# Mutations at a nanobody interface with a Post-SET domain-containing protein

The nanobody covers a surface made of neighbouring strands and two loops on its target, the Post-SET domain-containing protein from *Rhizobium*. This surface is rich in lysine and arginine, but it also has a tryptophan, a methionine and small nonpolar side chains, and its loops expose backbone that can hydrogen-bond. The structures and the binding outcomes described here all come from a prediction model; none was measured.

Target sequence: MKHPRSIDLRTEMSAPFKPARARDASYDLWRLIGDLPQYEIIGGTCAKCGHVGWLDMDMVRKKVGTNLSLSQFQPKLTCQCGNRECNRLMIGTLAR

Starting nanobody sequence: QVQLQESGGGLVQAGGSLRLSCAASGSTISPNTVGWYRQAPGKQRELLASITSTGYTNYADSVKDRFTISRDNAKNTVYLQINSLKPEDTAVYYCNSDRFDGGGEYYNYWGQGTQVTVSS

Predicted complex (target, then binder):
Amino acid sequence: MKHPRSIDLRTEMSAPFKPARARDASYDLWRLIGDLPQYEIIGGTCAKCGHVGWLDMDMVRKKVGTNLSLSQFQPKLTCQCGNRECNRLMIGTLAR
Amino acid sequence: QVQLQESGGGLVQAGGSLRLSCAASGSTISPNTVGWYRQAPGKQRELLASITSTGYTNYADSVKDRFTISRDNAKNTVYLQINSLKPEDTAVYYCNSDRFDGGGEYYNYWGQGTQVTVSS
């Protein structure tokens, strides 16, 4: 039995901060995890409960590497409510 | 526009309990996830607990046996019950709510914080 490789939108992977601005990543899906500048972070919003989670980018890079595209990353998002489907990837911009 | 106001902090002896409240005004927070954070002097802010719009809760490992988050949507308020307090729990406690609306706009609201001081 294979366990799904998922990125949880909850505390273990959570960034200690939230971005100043954020947007849907639909126009950024070609970008690689490793190519995001230090002022950008990725997160997601749950399609079922609306939860917003922001990820610690150092932990993301360690878990999935730097050569994964955002389109490959988006399906790995899992909400703590249990939802694994149609969660949407978001790009956050940090203040300063 | 949402405004968050924390209350319920104060000075308490080790082993004591407090219930913190995060009252929202301006708009309902029922569709939002609400989180409780704390920040001690010289330390980074840390997430303690969160509760989703559907009532699903999550806790940091450091507090999961002592803290309980809950929500009362009729009062537009989220609570954090903090039990078995230790001096290392001394910090300013903040509530936070963020969400994307149906149009894709991002909203992020912080309260001003309430001080919790635990004496030995």
């Amino acid at each position: 039995m294979k366990h799904p490789r998922s990125i949880d939108l909850r505390t273990e992977m959570s960034a200690p901060f939230k971005p100043a601005r954020a947007r849907d990543a639909s126009y950024d899906l070609w970008r690689l995890i490793g190519d995001l500048p230090q002022y950008e972070i990725i997160g997601g919003t749950c399609a079922k409960c609306g939860h917003v989670g922001w990820l610690d980018m150092d932990m993301v890079r360690k878990k999935v590497g730097t050569n994964l595209s955002l389109s490959q990353f988006q399906p790995k998002l899992t909400c703590q409510c249990g939802n694994r489907e149609c969660n949407r990837l978001m790009i956050g911009t940090l203040a300063r | 526009q949402v405004q968050l106001q924390e209350s319920g902090g104060g000075l308490v002896q080790a082993g004591g309990s407090l219930r913190l409240s995060c009252a929202a005004s301006g708009s309902t927070i029922s569709p939002n996830t609400v989180g409780w954070y704390r920040q001690a002097p010289g330390k980074q802010r840390e997430l303690l607990a969160s509760i989703t719009s559907t009532g699903y809760t999550n806790y940091a490992d450091s507090v999961k046996d002592r803290f309980t988050i809950s929500r009362d949507n009729a009062k537009n308020t989220v609570y954090l019950q903090i039990n078995s307090l230790k001096p290392e729990d001394t910090a300013v406690y903040y509530c936070n709510s963020d969400r994307f609306d149906g149009g894709g706009e991002y909203y992020n609201y912080w309260g001003q914080g309430t001080q919790v001081t635990v004496s030995s």

Residues are numbered sequentially along each chain shown. In the starting model, the binder's CDR1 residue T33 hydrogen-bonds to target H51. CDR2 lies along the target loops around C49 and Q80, using T52, S53, T54, Y56 and N58. CDR3 supplies D98, which forms a salt bridge with target K18 and a hydrogen bond to W54, along with F100 and Y106, which pack around A22 and W54. The starting nanobody is the first working design.

## Trial 1: D98L/F100R

This trial changes two CDR3 residues, D98->L and F100->R. The pair is expected to reduce affinity strongly, so the working design stays as it is. Before the change, D98 pairs with target K18 and hydrogen-bonds to W54, while F100 packs on A22, V52, W54 and M90. The model places neither new side chain reliably, so no replacement contacts can be read. A plausible reason is that leucine cannot pair with K18, but F100R changes at the same time and its share is unknown.

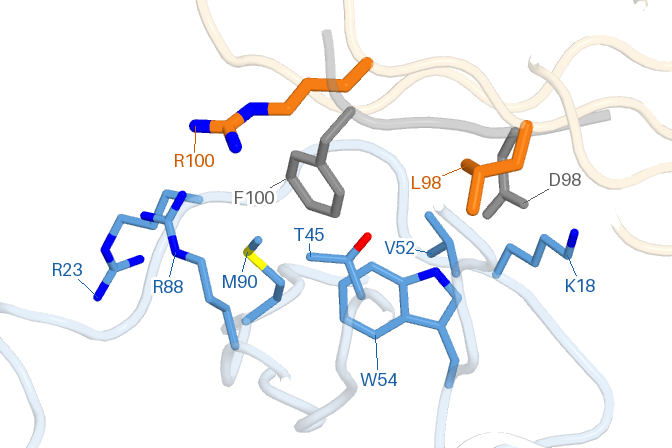
D98L/F100R laid onto the earlier pose, with the old side chains gray, the new ones orange and target residues including K18, V52, W54 and M90 blue. Throughout, dashed lines are the polar contacts of just the one model drawn; the text follows the consensus of the predictions, so the two can differ.

## Trial 2: T33E/D98E

T33->E in CDR1 is combined with D98->E in CDR3. The double mutation is expected to enhance affinity and becomes the working design. T33 starts with contacts to target H51 only. E33 keeps these and adds a salt bridge with R10 and a hydrogen bond to the backbone of V52. E98 retains every contact of D98, including the salt bridge with K18. Some contacts are lost elsewhere, such as the hydrogen bond from N96 to K18. The new charge pairing at R10 probably helps, although the two mutations are not separated.

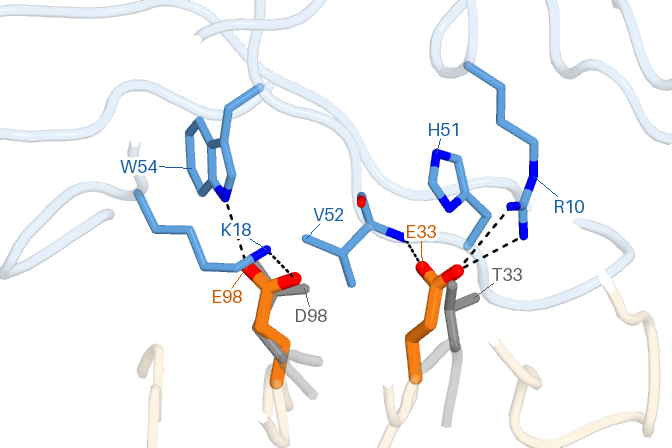
T33E/D98E beside target residues R10, K18, H51, V52 and W54.

## Trial 3: T54I/F100I

Here T54->I in CDR2 joins F100->I in CDR3. Together they are expected to reduce affinity, and the working design is kept. T54 packs on target C49 and hydrogen-bonds to its backbone; I54 still packs there but loses the hydrogen bond, as its hydrocarbon side chain cannot form one. At position 100, contact with A22 and T45 gives way to contact with V52, while M90 stays in reach. The lost hydrogen bond may contribute, but the trial cannot divide the effect between the two positions.

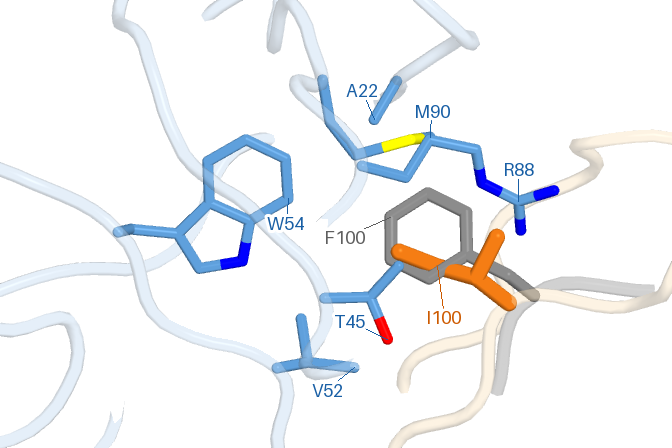
F100I beside target residues A22, T45, V52, W54, R88 and M90.

## Trial 4: N58S/E98A

The mutations are N58->S in CDR2 and E98->A in CDR3. A strong reduction in affinity is expected, and neither mutation is carried forward. N58 has only marginal contact with target R10 and Q80, whereas E98 holds the salt bridge with K18, a hydrogen bond to W54 and packing on V52. The new side chains have no dependable position in the model. Alanine has no charge to offer K18, which is the likelier source of the loss, though N58S is not tested alone.

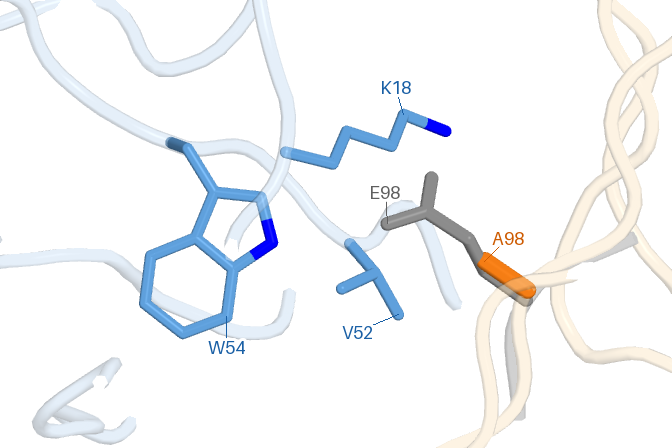
E98A beside target residues K18, V52 and W54.

## Trial 5: N58D/Y106R

N58->D in CDR2 is paired with Y106->R in CDR3. The predicted affinity falls strongly, and the working design is unchanged. Y106 packs on target P19, R21, A22 and W54 and also hydrogen-bonds to W54; N58 does little by comparison. Neither replacement is placed reliably. Arginine gives up the aromatic ring and brings positive charge close to R21, which may explain much of the drop. The contribution of N58D remains open.

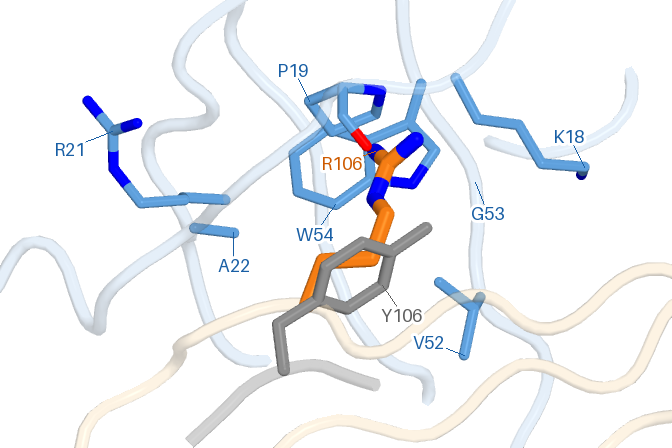
Y106R laid onto the earlier pose, near target residues K18, P19, R21, A22 and W54.

## Trial 6: T52K/T54N

Both mutations lie in CDR2: T52->K and T54->N. They are expected to reduce affinity strongly, so both threonines remain. Each threonine hydrogen-bonds to the backbone of target C49 and packs against it, and T52 also touches G50 and H51. The model offers no trustworthy arrangement for K52 or N54. Lysine is much longer than threonine and carries a charge, so it may not suit this close contact with the loop, but N54 could share the blame.

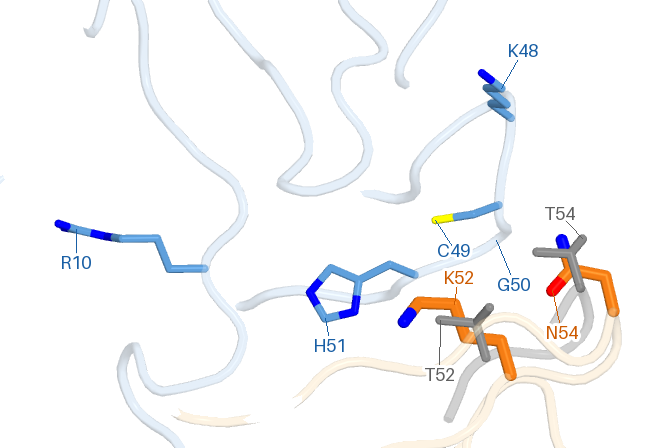
T52K/T54N beside target residues K48, C49, G50 and H51.

## Trial 7: T54I/N108D

T54->I returns, this time with N108->D in CDR3. The combination is expected to reduce affinity strongly and is not kept. T54 again starts with its hydrogen bond to the backbone of target C49, and N108 packs on K18. Neither new side chain is confidently positioned. Isoleucine cannot replace the threonine hydrogen bond, which fits the direction of the result. By charge alone, an aspartate near K18 might be expected to help, so the contacts do not explain the size of the drop.

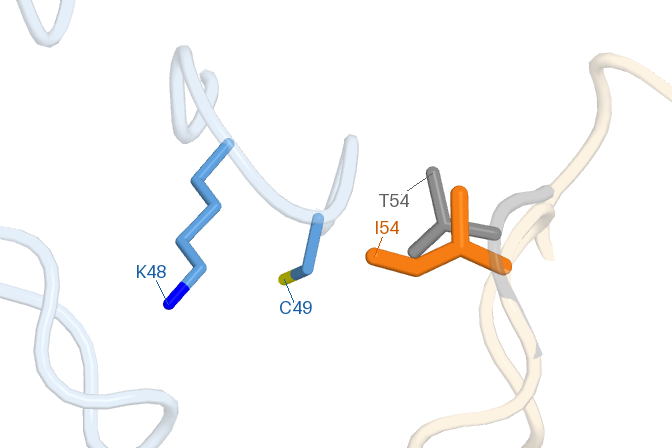
T54I beside target residues K48 and C49.

## Trial 8: E98S/F100I

Two CDR3 residues change, E98->S and F100->I. The pair is expected to reduce affinity, and the working design stands. S98 keeps a hydrogen bond to target K18 but loses the salt bridge, the hydrogen bond to W54 and the packing on V52. I100 exchanges contact with A22 for contact with V52 and still packs on T45 and M90. N96 gains a hydrogen bond to K18 while Y37 loses one. Replacing a charged group with a neutral one at K18 is a reasonable explanation, although F100I may also matter.

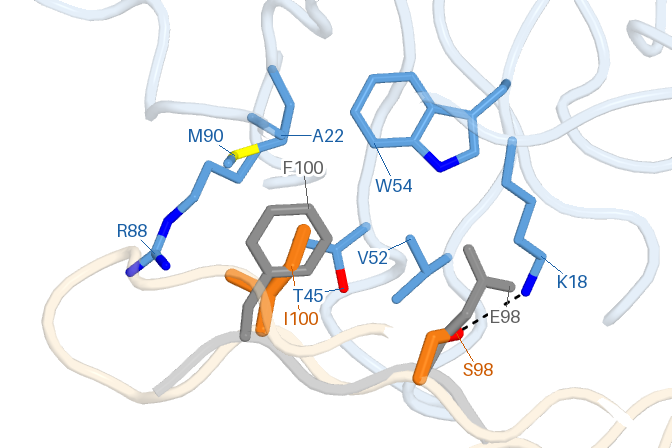
E98S/F100I beside target residues K18, A22, T45, V52, W54 and M90.

## Trial 9: G104L/Y106D

This CDR3 pair consists of G104->L and Y106->D. It is predicted to reduce affinity strongly, and the working design does not change. G104 lies at the edge of contact with target A22, R23 and D24, while Y106 packs on P19, R21, A22 and W54 and hydrogen-bonds to W54. Both replacements lack a reliable placement. Aspartate has no aromatic ring to cover this patch, a likely part of the loss; the added bulk of L104 may be another.

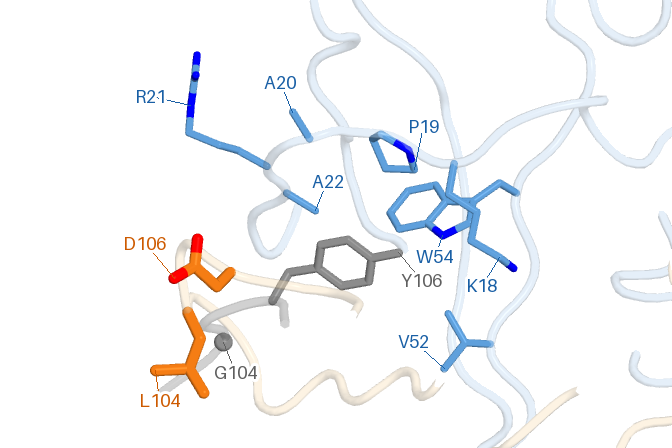
G104L/Y106D laid onto the earlier pose, near target residues P19, R21, A22 and W54.

## Trial 10: E98S/Y106R

E98->S and Y106->R, each seen before with another partner, now occur together in CDR3. Affinity is expected to drop strongly, and both original residues are kept. The change affects the salt bridge between E98 and target K18 as well as the tyrosine's packing and hydrogen bond at W54. The model does not settle on positions for S98 or R106. The pair removes a negative charge and adds a positive one on a lysine- and arginine-rich surface, which probably works against binding.

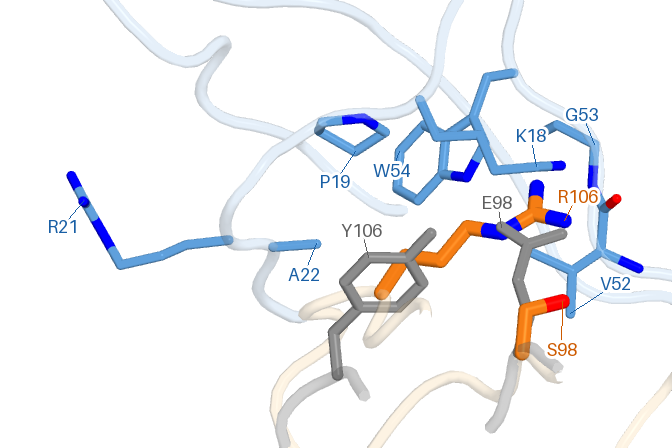
E98S/Y106R laid onto the earlier pose, near target residues K18, P19, R21, A22 and W54.

## Trial 11: F100V/G103R

In CDR3, F100->V is combined with G103->R. The pair is expected to enhance affinity and becomes the working design. V100 still packs on target T45 and M90 but no longer touches A22. Neither G103 nor R103 makes a lasting contact with the target. The backbone of G102 gains a hydrogen bond to R88, which may help. Otherwise the contacts leave the gain largely unexplained, and they do not show which mutation is responsible.

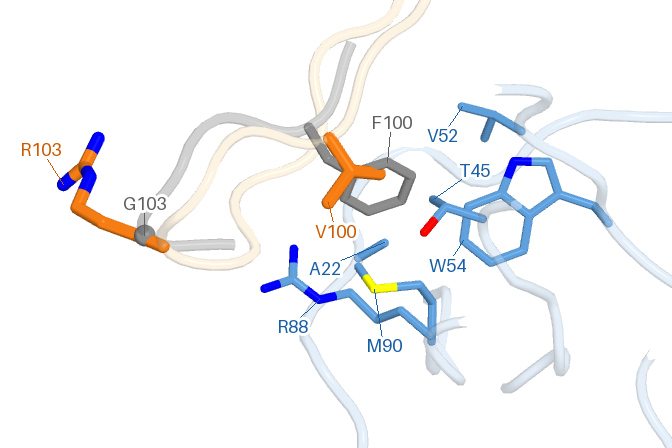
F100V/G103R beside target residues A22, T45, V52, W54, R88 and M90.

## Trial 12: G104M/Y106F

G104->M accompanies Y106->F, both in CDR3. This pair is expected to reduce affinity strongly, leaving the working design in place. G104 has only light contact with target residues such as D24, R88 and M90. Y106 is in close contact with P19, R21, A22 and W54 and hydrogen-bonds to W54. Neither new side chain settles into a trustworthy position. Phenylalanine keeps the ring but lacks the hydroxyl, so a lost hydrogen bond may contribute, as may the bulk of M104.

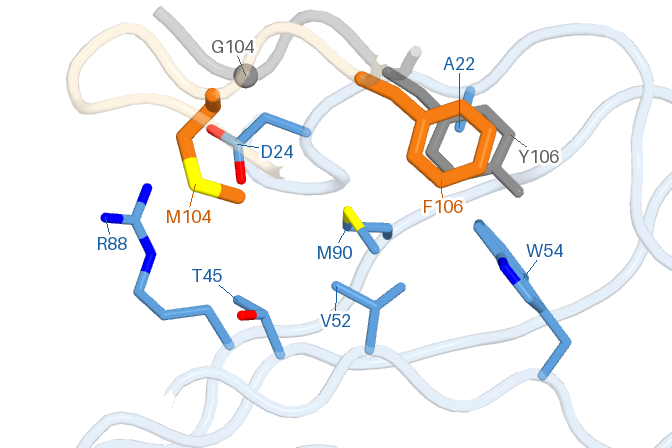
G104M/Y106F beside target residues A22, D24, W54, R88 and M90.

## Trial 13: N58F/D101T

N58->F in CDR2 is tested with D101->T in CDR3. The double mutation is expected to enhance affinity and is carried forward as the working design. N58 packs on target R10 alone, while F58 packs on both R10 and Q80. The hydrogen bond from the backbone of residue 101 to R88 survives the change to threonine. Elsewhere, S50 gains a hydrogen bond to R10 and Y56 gains one to the backbone of Q80. The larger surface of phenylalanine probably helps, though the effect of D101T is not isolated.

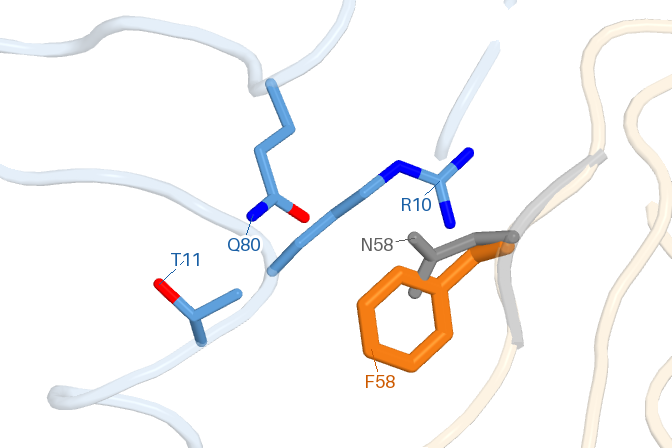
N58F beside target residues R10, T11 and Q80.

## Trial 14: E33R/V100I

E33->R in CDR1 is joined by V100->I in CDR3. Affinity is expected to fall strongly, so E33 and V100 are retained. E33 forms a salt bridge with target R10; R33 loses it, along with the hydrogen bond to H51, and brings a like charge close to K18. I100 packs on the same residues as V100: T45, V52 and M90. Several backbone hydrogen bonds also rearrange. The reversed charge at position 33 is the more likely cause, but V100I is not excluded.

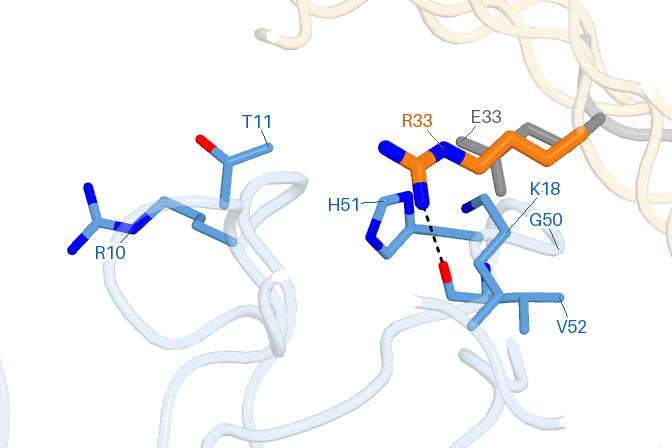
E33R beside target residues R10, K18, G50, H51 and V52.

## Trial 15: T28I/E33T

Two CDR1 residues change: T28->I, and E33->T, which restores the starting residue. The result is an expected strong reduction in affinity, and the working design remains. Residue 28 has no stable contact with the target in either form. T33 loses the salt bridge with target R10 and the contacts with H51 and V52, keeping only a hydrogen bond to the backbone of G50. The missing negative charge probably accounts for much of the loss, with T28I as a possible contributor.

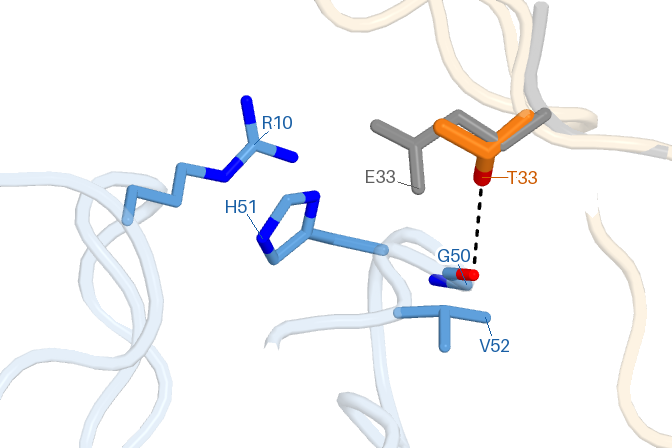
E33T beside target residues R10, G50, H51 and V52.

## Trial 16: T101V/Y106F

T101->V and Y106->F are combined in CDR3. They are expected to reduce affinity strongly, and the working design is kept. F106 still packs on target A22 and W54 but loses P19, R21 and the hydrogen bond to W54. The backbone hydrogen bond from residue 101 to R88 also disappears, even though valine has the same backbone. Loss of the tyrosine hydroxyl explains the missing bond at W54, but the two positions cannot be judged separately.

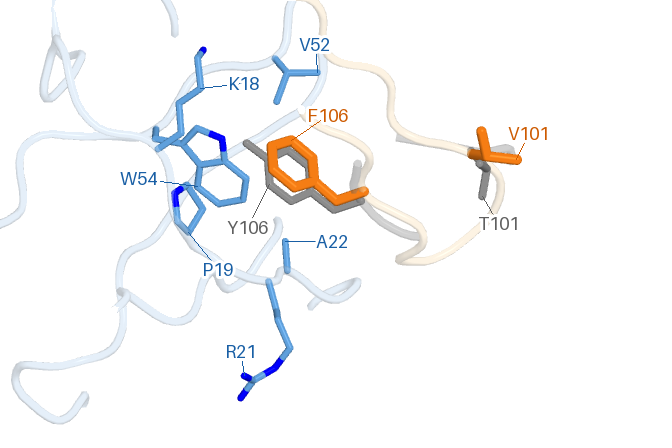
T101V/Y106F beside target residues K18, P19, R21, A22 and W54.

## The overall best design

The best design is the one adopted in trial 13. It carries T33E, N58F, D98E, F100V, D101T and G103R, and its predicted affinity is much higher than that of the starting nanobody. Confidence in its modelled interface is only moderate.

Final nanobody sequence: QVQLQESGGGLVQAGGSLRLSCAASGSTISPNEVGWYRQAPGKQRELLASITSTGYTFYADSVKDRFTISRDNAKNTVYLQINSLKPEDTAVYYCNSERVTGRGEYYNYWGQGTQVTVSS

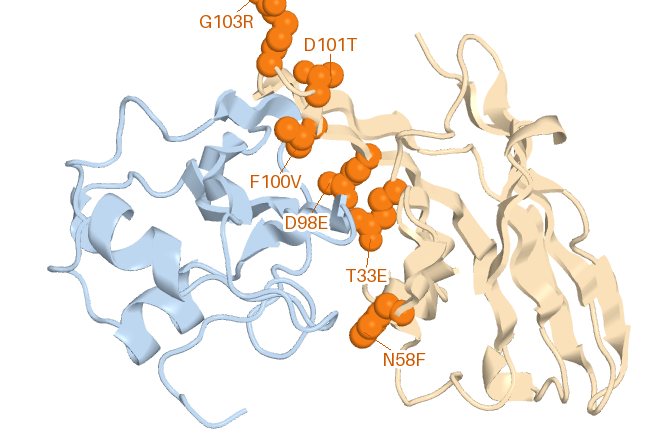
The whole final complex, with the target pale blue, the binder pale orange and the side chains that differ from the start shown as orange spheres.

## What this target wants from a binder

The predictions favor negative charge in two places. An acid at binder position 33 can pair with target R10, and one at position 98 can pair with K18 while reaching W54. Every trial that neutralizes or reverses either charge loses predicted affinity, though always alongside a second mutation.

Position 106 favors tyrosine, whose ring and hydroxyl both meet W54. Arginine, aspartate and phenylalanine all appear in strongly weakened pairs. In CDR2, small hydroxyl side chains at 52 and 54 suit the backbone of C49, while a broad aromatic at 58 can cover R10 and Q80.

Position 100 faces T45, V52 and M90 and accepts valine in the best design. Isoleucine appears only in weakened pairs, for reasons the contacts do not make clear. The backbone at 101 and 102 can hydrogen-bond to R88, so the shape of this loop may matter as much as its side chains.

The predictions advise against adding positive charge at 33, 52, 100 or 106, and against bulk at G104. These cautions come from combined mutations, so single mutations at each position would be the clearest next test.